The target is RibF, a putative bifunctional riboflavin kinase/FMN adenylyltransferase from Geobacillus thermodenitrificans.

Target sequence: MKVHEANQGLTLPGSVVAIGAFDGVHQGHQAVLRQAVERSRQLGVESVAYTIDPPPRCRFQGSRMLTTLQEKLDRFAVLGLNHAVVAHFDERYAARRVDAFIRELTALNPREVIVGQDFRFGRNREGDVALLRRHFPVRIVQTVCCADGQRISSTRIRELIERGEWEQSTVLLGWPLSS

The binder is an antibody Fv with a heavy chain (HC) and a light chain (LC).

Starting design: VH: QVQLQQWGAGLLKPSETLSLTCAVYGGSISSYYWSWIRQPPGKGLEWIGYIYYSGSTNYNPSLKSRVTISVDTSKNQFSLKLNSVTAADTAVYYCARDWGEYAFDIWGQGSLVTVSS VL: DIQMTQSPTSLSASVGDRVTITCRASQGISSWLAWYQQKPEKAPKSLIYAASSLQSGVPSRFSGSGSGTDFTLTISSLQPEDFATYYCQQYYDYPWTFGQGTRLEIK

Co-folded model of the target and the binder:
Amino acid sequence: MKVHEANQGLTLPGSVVAIGAFDGVHQGHQAVLRQAVERSRQLGVESVAYTIDPPPRCRFQGSRMLTTLQEKLDRFAVLGLNHAVVAHFDERYAARRVDAFIRELTALNPREVIVGQDFRFGRNREGDVALLRRHFPVRIVQTVCCADGQRISSTRIRELIERGEWEQSTVLLGWPLSS
Amino acid sequence: QVQLQQWGAGLLKPSETLSLTCAVYGGSISSYYWSWIRQPPGKGLEWIGYIYYSGSTNYNPSLKSRVTISVDTSKNQFSLKLNSVTAADTAVYYCARDWGEYAFDIWGQGSLVTVSS
Amino acid sequence: DIQMTQSPTSLSASVGDRVTITCRASQGISSWLAWYQQKPEKAPKSLIYAASSLQSGVPSRFSGSGSGTDFTLTISSLQPEDFATYYCQQYYDYPWTFGQGTRLEIK
């Protein structure tokens, strides 16, 4: 897997791009990322994980990161991604217009863009899936639930870790806990 | 082809409010940024600010206290108001489409605004 | 604010000449620079975006180059219709700013 910074101007002849913070690369994230790998093989193009570091919640809300950047990237590699594009999240990145993000994606020549149900981007979260669909084919991956019917999320995993519920947090995460 | 047509304010007195409207023809105002730029007679260009079609704005700090940019998506139009004008606000005012790496790719015809003494 | 300085302020040249206009930013702007042509009593016309990319419908005799702080607009063989004022503009950081312009006169 090759790793790039978002500002390096990576250009591809075609791709399938999965976008997200992917903090922890939990089983819900793995569903998105595996679909990107599968779709890229079906279409004969390369798979890309476009990820944000640190996650916006960690930057603005002080939430604990589930993984280091390197641990997240290692997990992407295990899942079989061809590329990771890392966007450094800070106040300047959060204030970027929606067209800056569209331009970065356009350079990757996406045959499909894969996002979660509530995906937003750009200044004041003004970018949405409808805007993305004006520029790219977009696939929405539905929320993944565990056996008890509850949503798998980084927030829930962080809460379990804070309560010391290590076994349950590992089940939802699908990886060993990092520290 | 997308075209911009602008109209409004011509001759103003000091302290009045400048008001200009820009209409988008041959395309949609949706999913684009829209800017106002001005040019005093015989001088260079100054960016005033933009609006995103959703209503979000960003203004040049030199004008921020006096400027309001608005959008009406149902009319496919956006507008500029500049309060408390002085002779220094005499300029040709342009509207422009503003998108990504293309900068200002489409401009209106310009509107001369003169502020009398 | 990022200051944009153009040189020369004015220029006279003959049809067929190669003309070069420069633009310097007070800090690095990567490649986020545009060039505009403005004829008397007309709105500016976009020529170059992203430092070196031609806008749709612009003749191939126009070219742009540079990155960082130093940028160049070149007209490879000057035509009579190229009489105009040329402006550079950065769109790297707010407020977006323009150069003071270069007036090109045909001899």

The site combines helical residues (V98, D99, I102, R103, T106, A130, L131, R134, H135) with loop residues (R97, R123, N124, E126, D128). Binder residues are labelled HC or LC, and unlabelled residues belong to the target. Numbering is sequential along each chain.

All structures and binding effects here are computed, not measured. Each step mutates the baseline, the best design so far.

## Step 1: LC A34T and W96L

The starting design has no reliable pose, so neither LC A34 nor LC W96 has assignable contacts. The predicted effect is probably negative. The mutant cannot be placed reliably either, leaving no structural explanation, and the baseline stands.

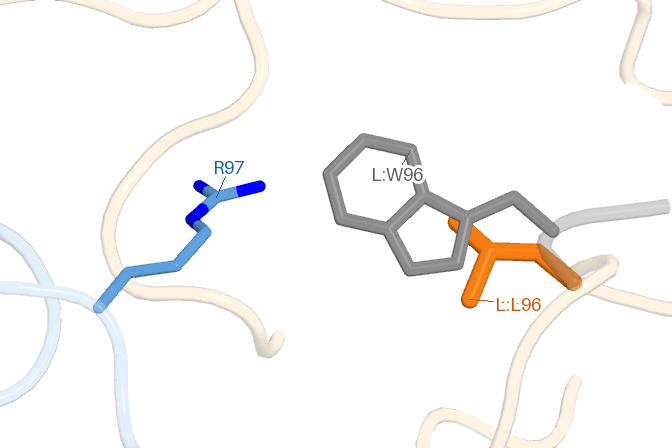
LC W96L near target R97, with the old side chain in gray, the new one in orange and the target in blue. Throughout, dashed lines are the polar contacts of just the one model drawn; the description keeps to bonds found in a majority of the models.

## Step 2: HC S56N and LC A34T

HC S56 and LC A34, both without known partners, grow slightly. A negative predicted effect is again likely. The pose remains uncertain, and both mutations are dropped.

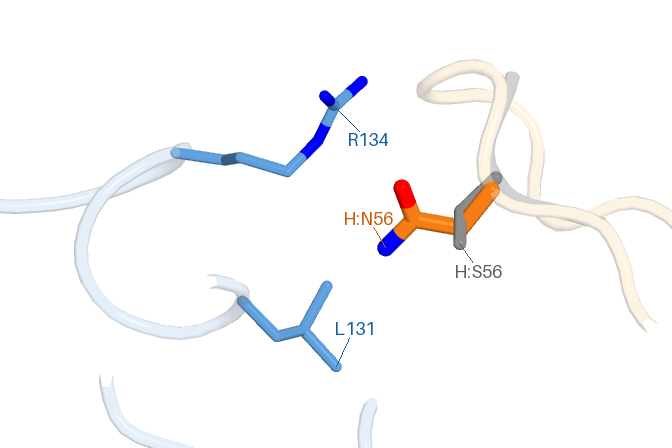
HC S56N near target L131 and R134, with the old binder overlaid on the new pose.

## Step 3: HC S31Y, N58D and E101Y

Each heavy-chain binding loop receives one mutation, with no earlier contacts to consult. The predicted effect is strongly positive, and all three enter the baseline.

A pose now emerges. HC Y31 rests against A130, L131 and R134, HC D58 grazes R123, and HC Y101 has no lasting partner. The ring at HC 31 may cover nonpolar surface and the aspartate may attract arginine, but this step cannot separate their contributions.

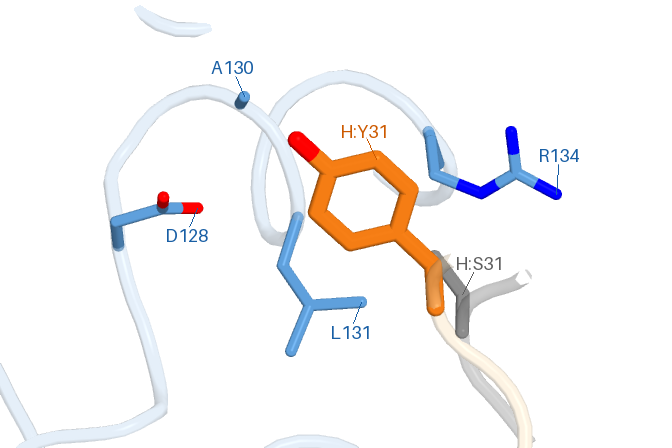
HC S31Y with target D128, A130, L131 and R134.

## Step 4: HC W99R and LC W96E

Two tryptophans become charged residues. HC W99 lies against D99, I102, L131 and H135, while LC W96 only brushes R97.

The result is a large negative predicted effect, so both tryptophans stay. The mutant has no dependable pose. Removing a broad ring from a partly hydrophobic patch is a plausible cause, although the LC mutation may contribute.

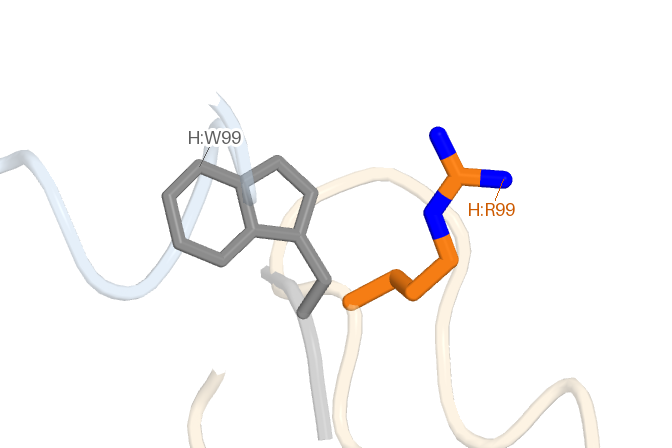
HC W99R, with the old binder overlaid on the new pose and no target residue near enough to draw.

## Step 5: HC Y31K, Y33E and W99E

HC Y31 covers A130, L131 and R134, and HC W99 occupies the neighboring patch around I102. HC Y33 contacts R97, V98 and D99 and hydrogen-bonds to the V98 backbone.

The predicted effect is strongly negative, and the baseline holds. Again the pose becomes uncertain, suggesting that flexible charged side chains cannot replace this group of rings, even with opposite charges nearby.

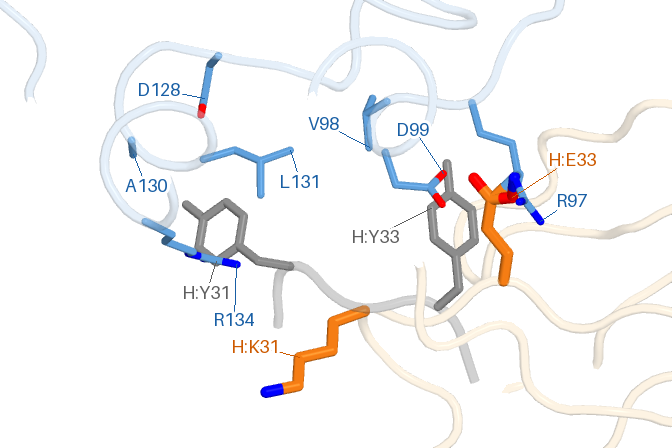
HC Y33E and Y31K with target R97, V98, D99, D128, A130, L131 and R134.

## Step 6: HC Y31S, HC Y101E and LC A34T

Two reversions accompany LC A34T. Of the outgoing residues, only HC Y31 has steady contacts, with A130, L131 and R134. The predicted effect is about neutral, leaving the baseline unchanged.

HC S31 hydrogen-bonds to R134, and HC E101 skims R103 and T106. The LC Y91 backbone gains a hydrogen bond to R103, while HC Y52 leaves V98, so gains may offset losses. HC D58, the sole survivor from step 3 here, may matter more than its light contact implies, though it is not tested alone.

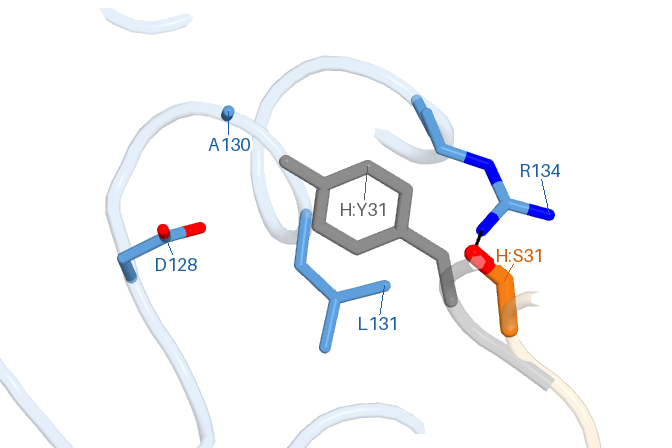
HC Y31S with target D128, A130, L131 and R134.

## Step 7: HC Y53H, LC A34T and LC Y92D

None of the three outgoing residues touches the target consistently. Together, the mutations have a positive predicted effect and are carried forward.

LC D92 just reaches R103, while HC H53 and LC T34 make no steady contact. The backbones of HC G100 and LC Y91 also gain hydrogen bonds to R103. The added negative charge may help position that arginine, but credit belongs to the set.

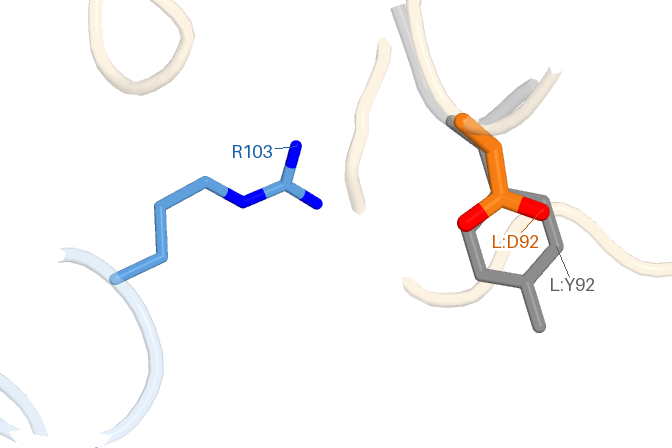
LC Y92D with target R103.

## Step 8: LC A50K and Q89L

Neither LC A50 nor LC Q89 has a lasting target contact. The predicted effect is positive, and the pair joins the baseline.

The replacements find no steady partners either, and HC Y101 loses its packing against R103. The contacts do not explain this gain.

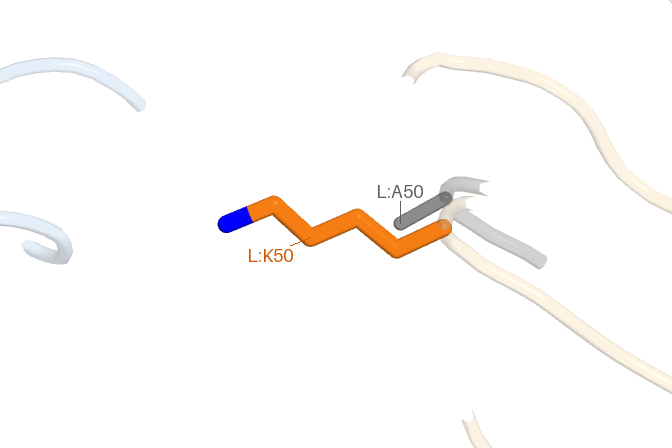
LC A50K, with no target residue near enough to draw.

## Step 9: HC G27D, HC Y101F and LC S30H

HC Y101 currently leans on T106, whereas HC G27 and LC S30 have no regular partners. A slightly negative predicted effect keeps these mutations out.

HC D27 forms a salt bridge with R134, HC F101 meets R103, T106 and A107, and LC H30 reaches N7. LC K50 also engages G9 and T11. However, HC Y31 loses L131, HC S54 stops packing against E126, and HC T57 loses its backbone hydrogen bond to R123. The new contacts may come at the expense of more useful ones.

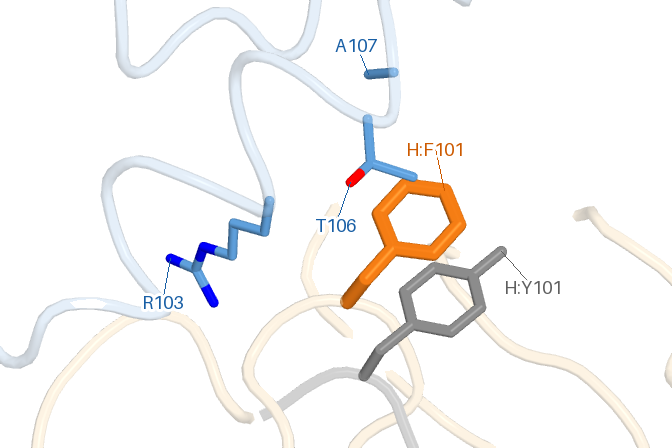
HC Y101F with target R103, T106 and A107.

## Step 10: HC Y101L

Leucine replaces the tyrosine resting on T106. On its own, this mutation has a positive predicted effect, and it is kept.

HC L101 contacts both R103 and T106, although HC W99 loses I102. A smaller nonpolar side chain may fit better against the threonine and the carbon stem of the arginine.

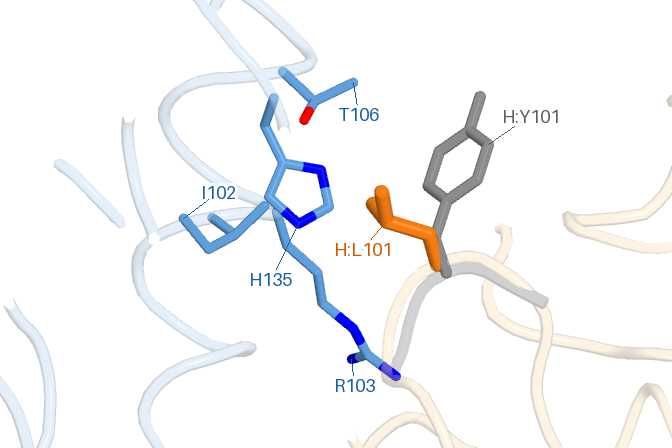
HC Y101L with target I102, R103, T106 and H135.

## Step 11: LC Y91D

LC Y91 hydrogen-bonds to R103 through its backbone. With aspartate here, the predicted effect is negative, so tyrosine stays.

LC D91 keeps that bond and adds a salt bridge to R103, while HC Y31 loses A130. The salt bridge may not repay the cost of stripping water from the charges, or the ring may support the neighboring loops.

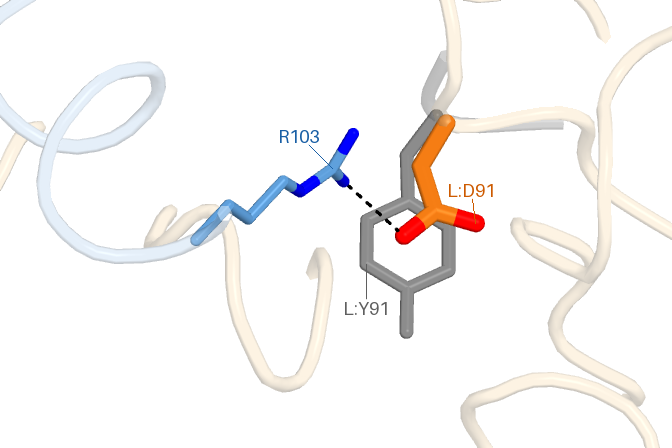
LC Y91D with target R103.

## Step 12: HC G27D and LC K50A

Neither HC G27 nor LC K50 steadily engages the target. The pair's predicted effect is negative, and it is discarded.

Neither replacement makes a lasting contact, so the salt bridge from step 9 does not recur. The contacts offer no explanation, and either mutation could be responsible.

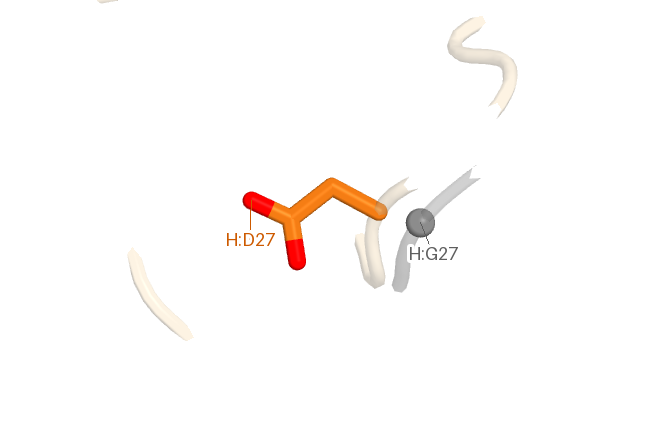
HC G27D, with no target residue near enough to draw.

## Step 13: HC H53R, LC K50A and LC L89Q

This step reverses step 8 and puts arginine at HC 53, all at positions without steady target contacts. The predicted effect comes out negative, and the baseline remains.

HC R53 only grazes D128, while HC Y31 loses A130 and HC Y52 loses V98. A marginal charge contact may be poor compensation for that packing, though no single mutation can be blamed.

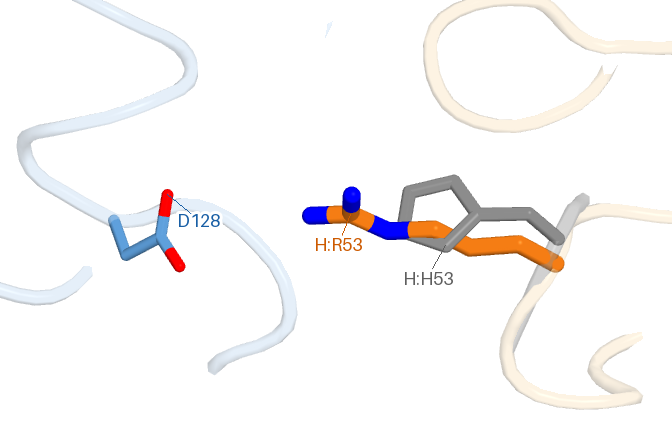
HC H53R with target D128.

## Step 14: LC L89Q

LC L89, which has no consistent target contact, reverts alone. The predicted effect is slightly negative, so leucine is retained. Glutamine finds no partner either, which suggests that leucine helps indirectly, perhaps through packing within the antibody.

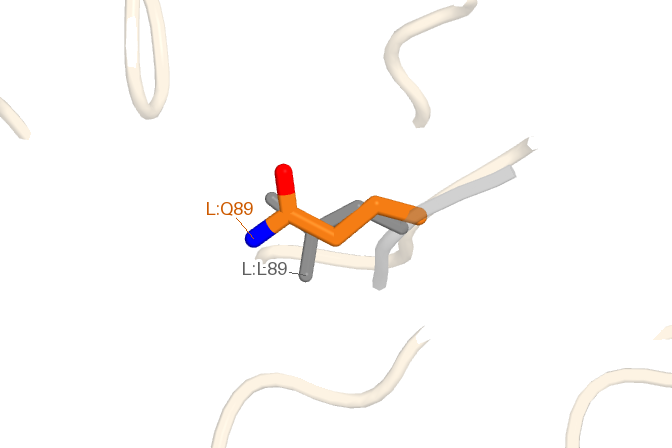
LC L89Q, with no target residue near enough to draw.

## The best design

The design from step 10 is best overall, with a confidently modelled interface and a large positive predicted effect relative to the start. It carries HC S31Y, Y53H, N58D and E101L, plus LC A34T, A50K, Q89L and Y92D.

Final design: VH: QVQLQQWGAGLLKPSETLSLTCAVYGGSISYYYWSWIRQPPGKGLEWIGYIYHSGSTDYNPSLKSRVTISVDTSKNQFSLKLNSVTAADTAVYYCARDWGLYAFDIWGQGSLVTVSS VL: DIQMTQSPTSLSASVGDRVTITCRASQGISSWLTWYQQKPEKAPKSLIYKASSLQSGVPSRFSGSGSGTDFTLTISSLQPEDFATYYCLQYDDYPWTFGQGTRLEIK

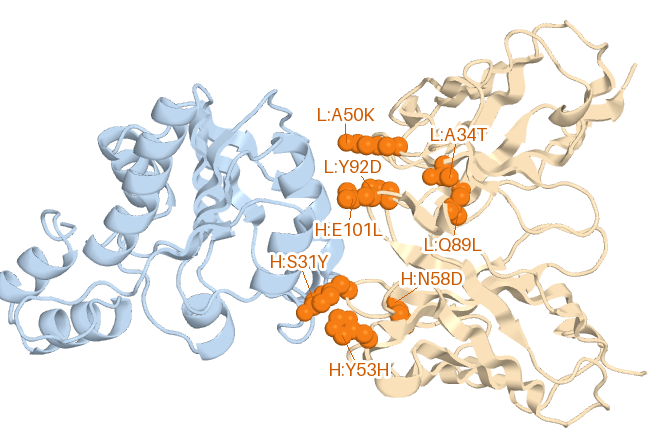
The final complex, with the target in pale blue, the binder in pale orange and side chains that differ from the start as orange spheres.

## What this target wants

The predictions favor an aromatic core, with HC Y33 over R97, V98 and D99, and HC W99 against V98, D99, L131 and H135. HC Y31 extends it to A130 and R134, although serine is tolerated there in one combination. At HC 101, leucine is preferred to tyrosine.

Polar partners surround this core. R97 receives a salt bridge from HC D98, a hydrogen bond from LC Y94 and packing from HC Y50. E126 meets the hydroxyls of HC S54 and S56 and the ring of HC Y52, while R123 bonds to the HC T57 backbone. R103 is held by the HC G100 and LC Y91 backbones and flanked by LC W32 and HC L101.

The predictions also favor keeping LC K50 and L89 together, despite their lack of steady contacts. They disfavor trading the core rings for charges, placing aspartate at LC 91, and gaining peripheral contacts at the cost of established packing.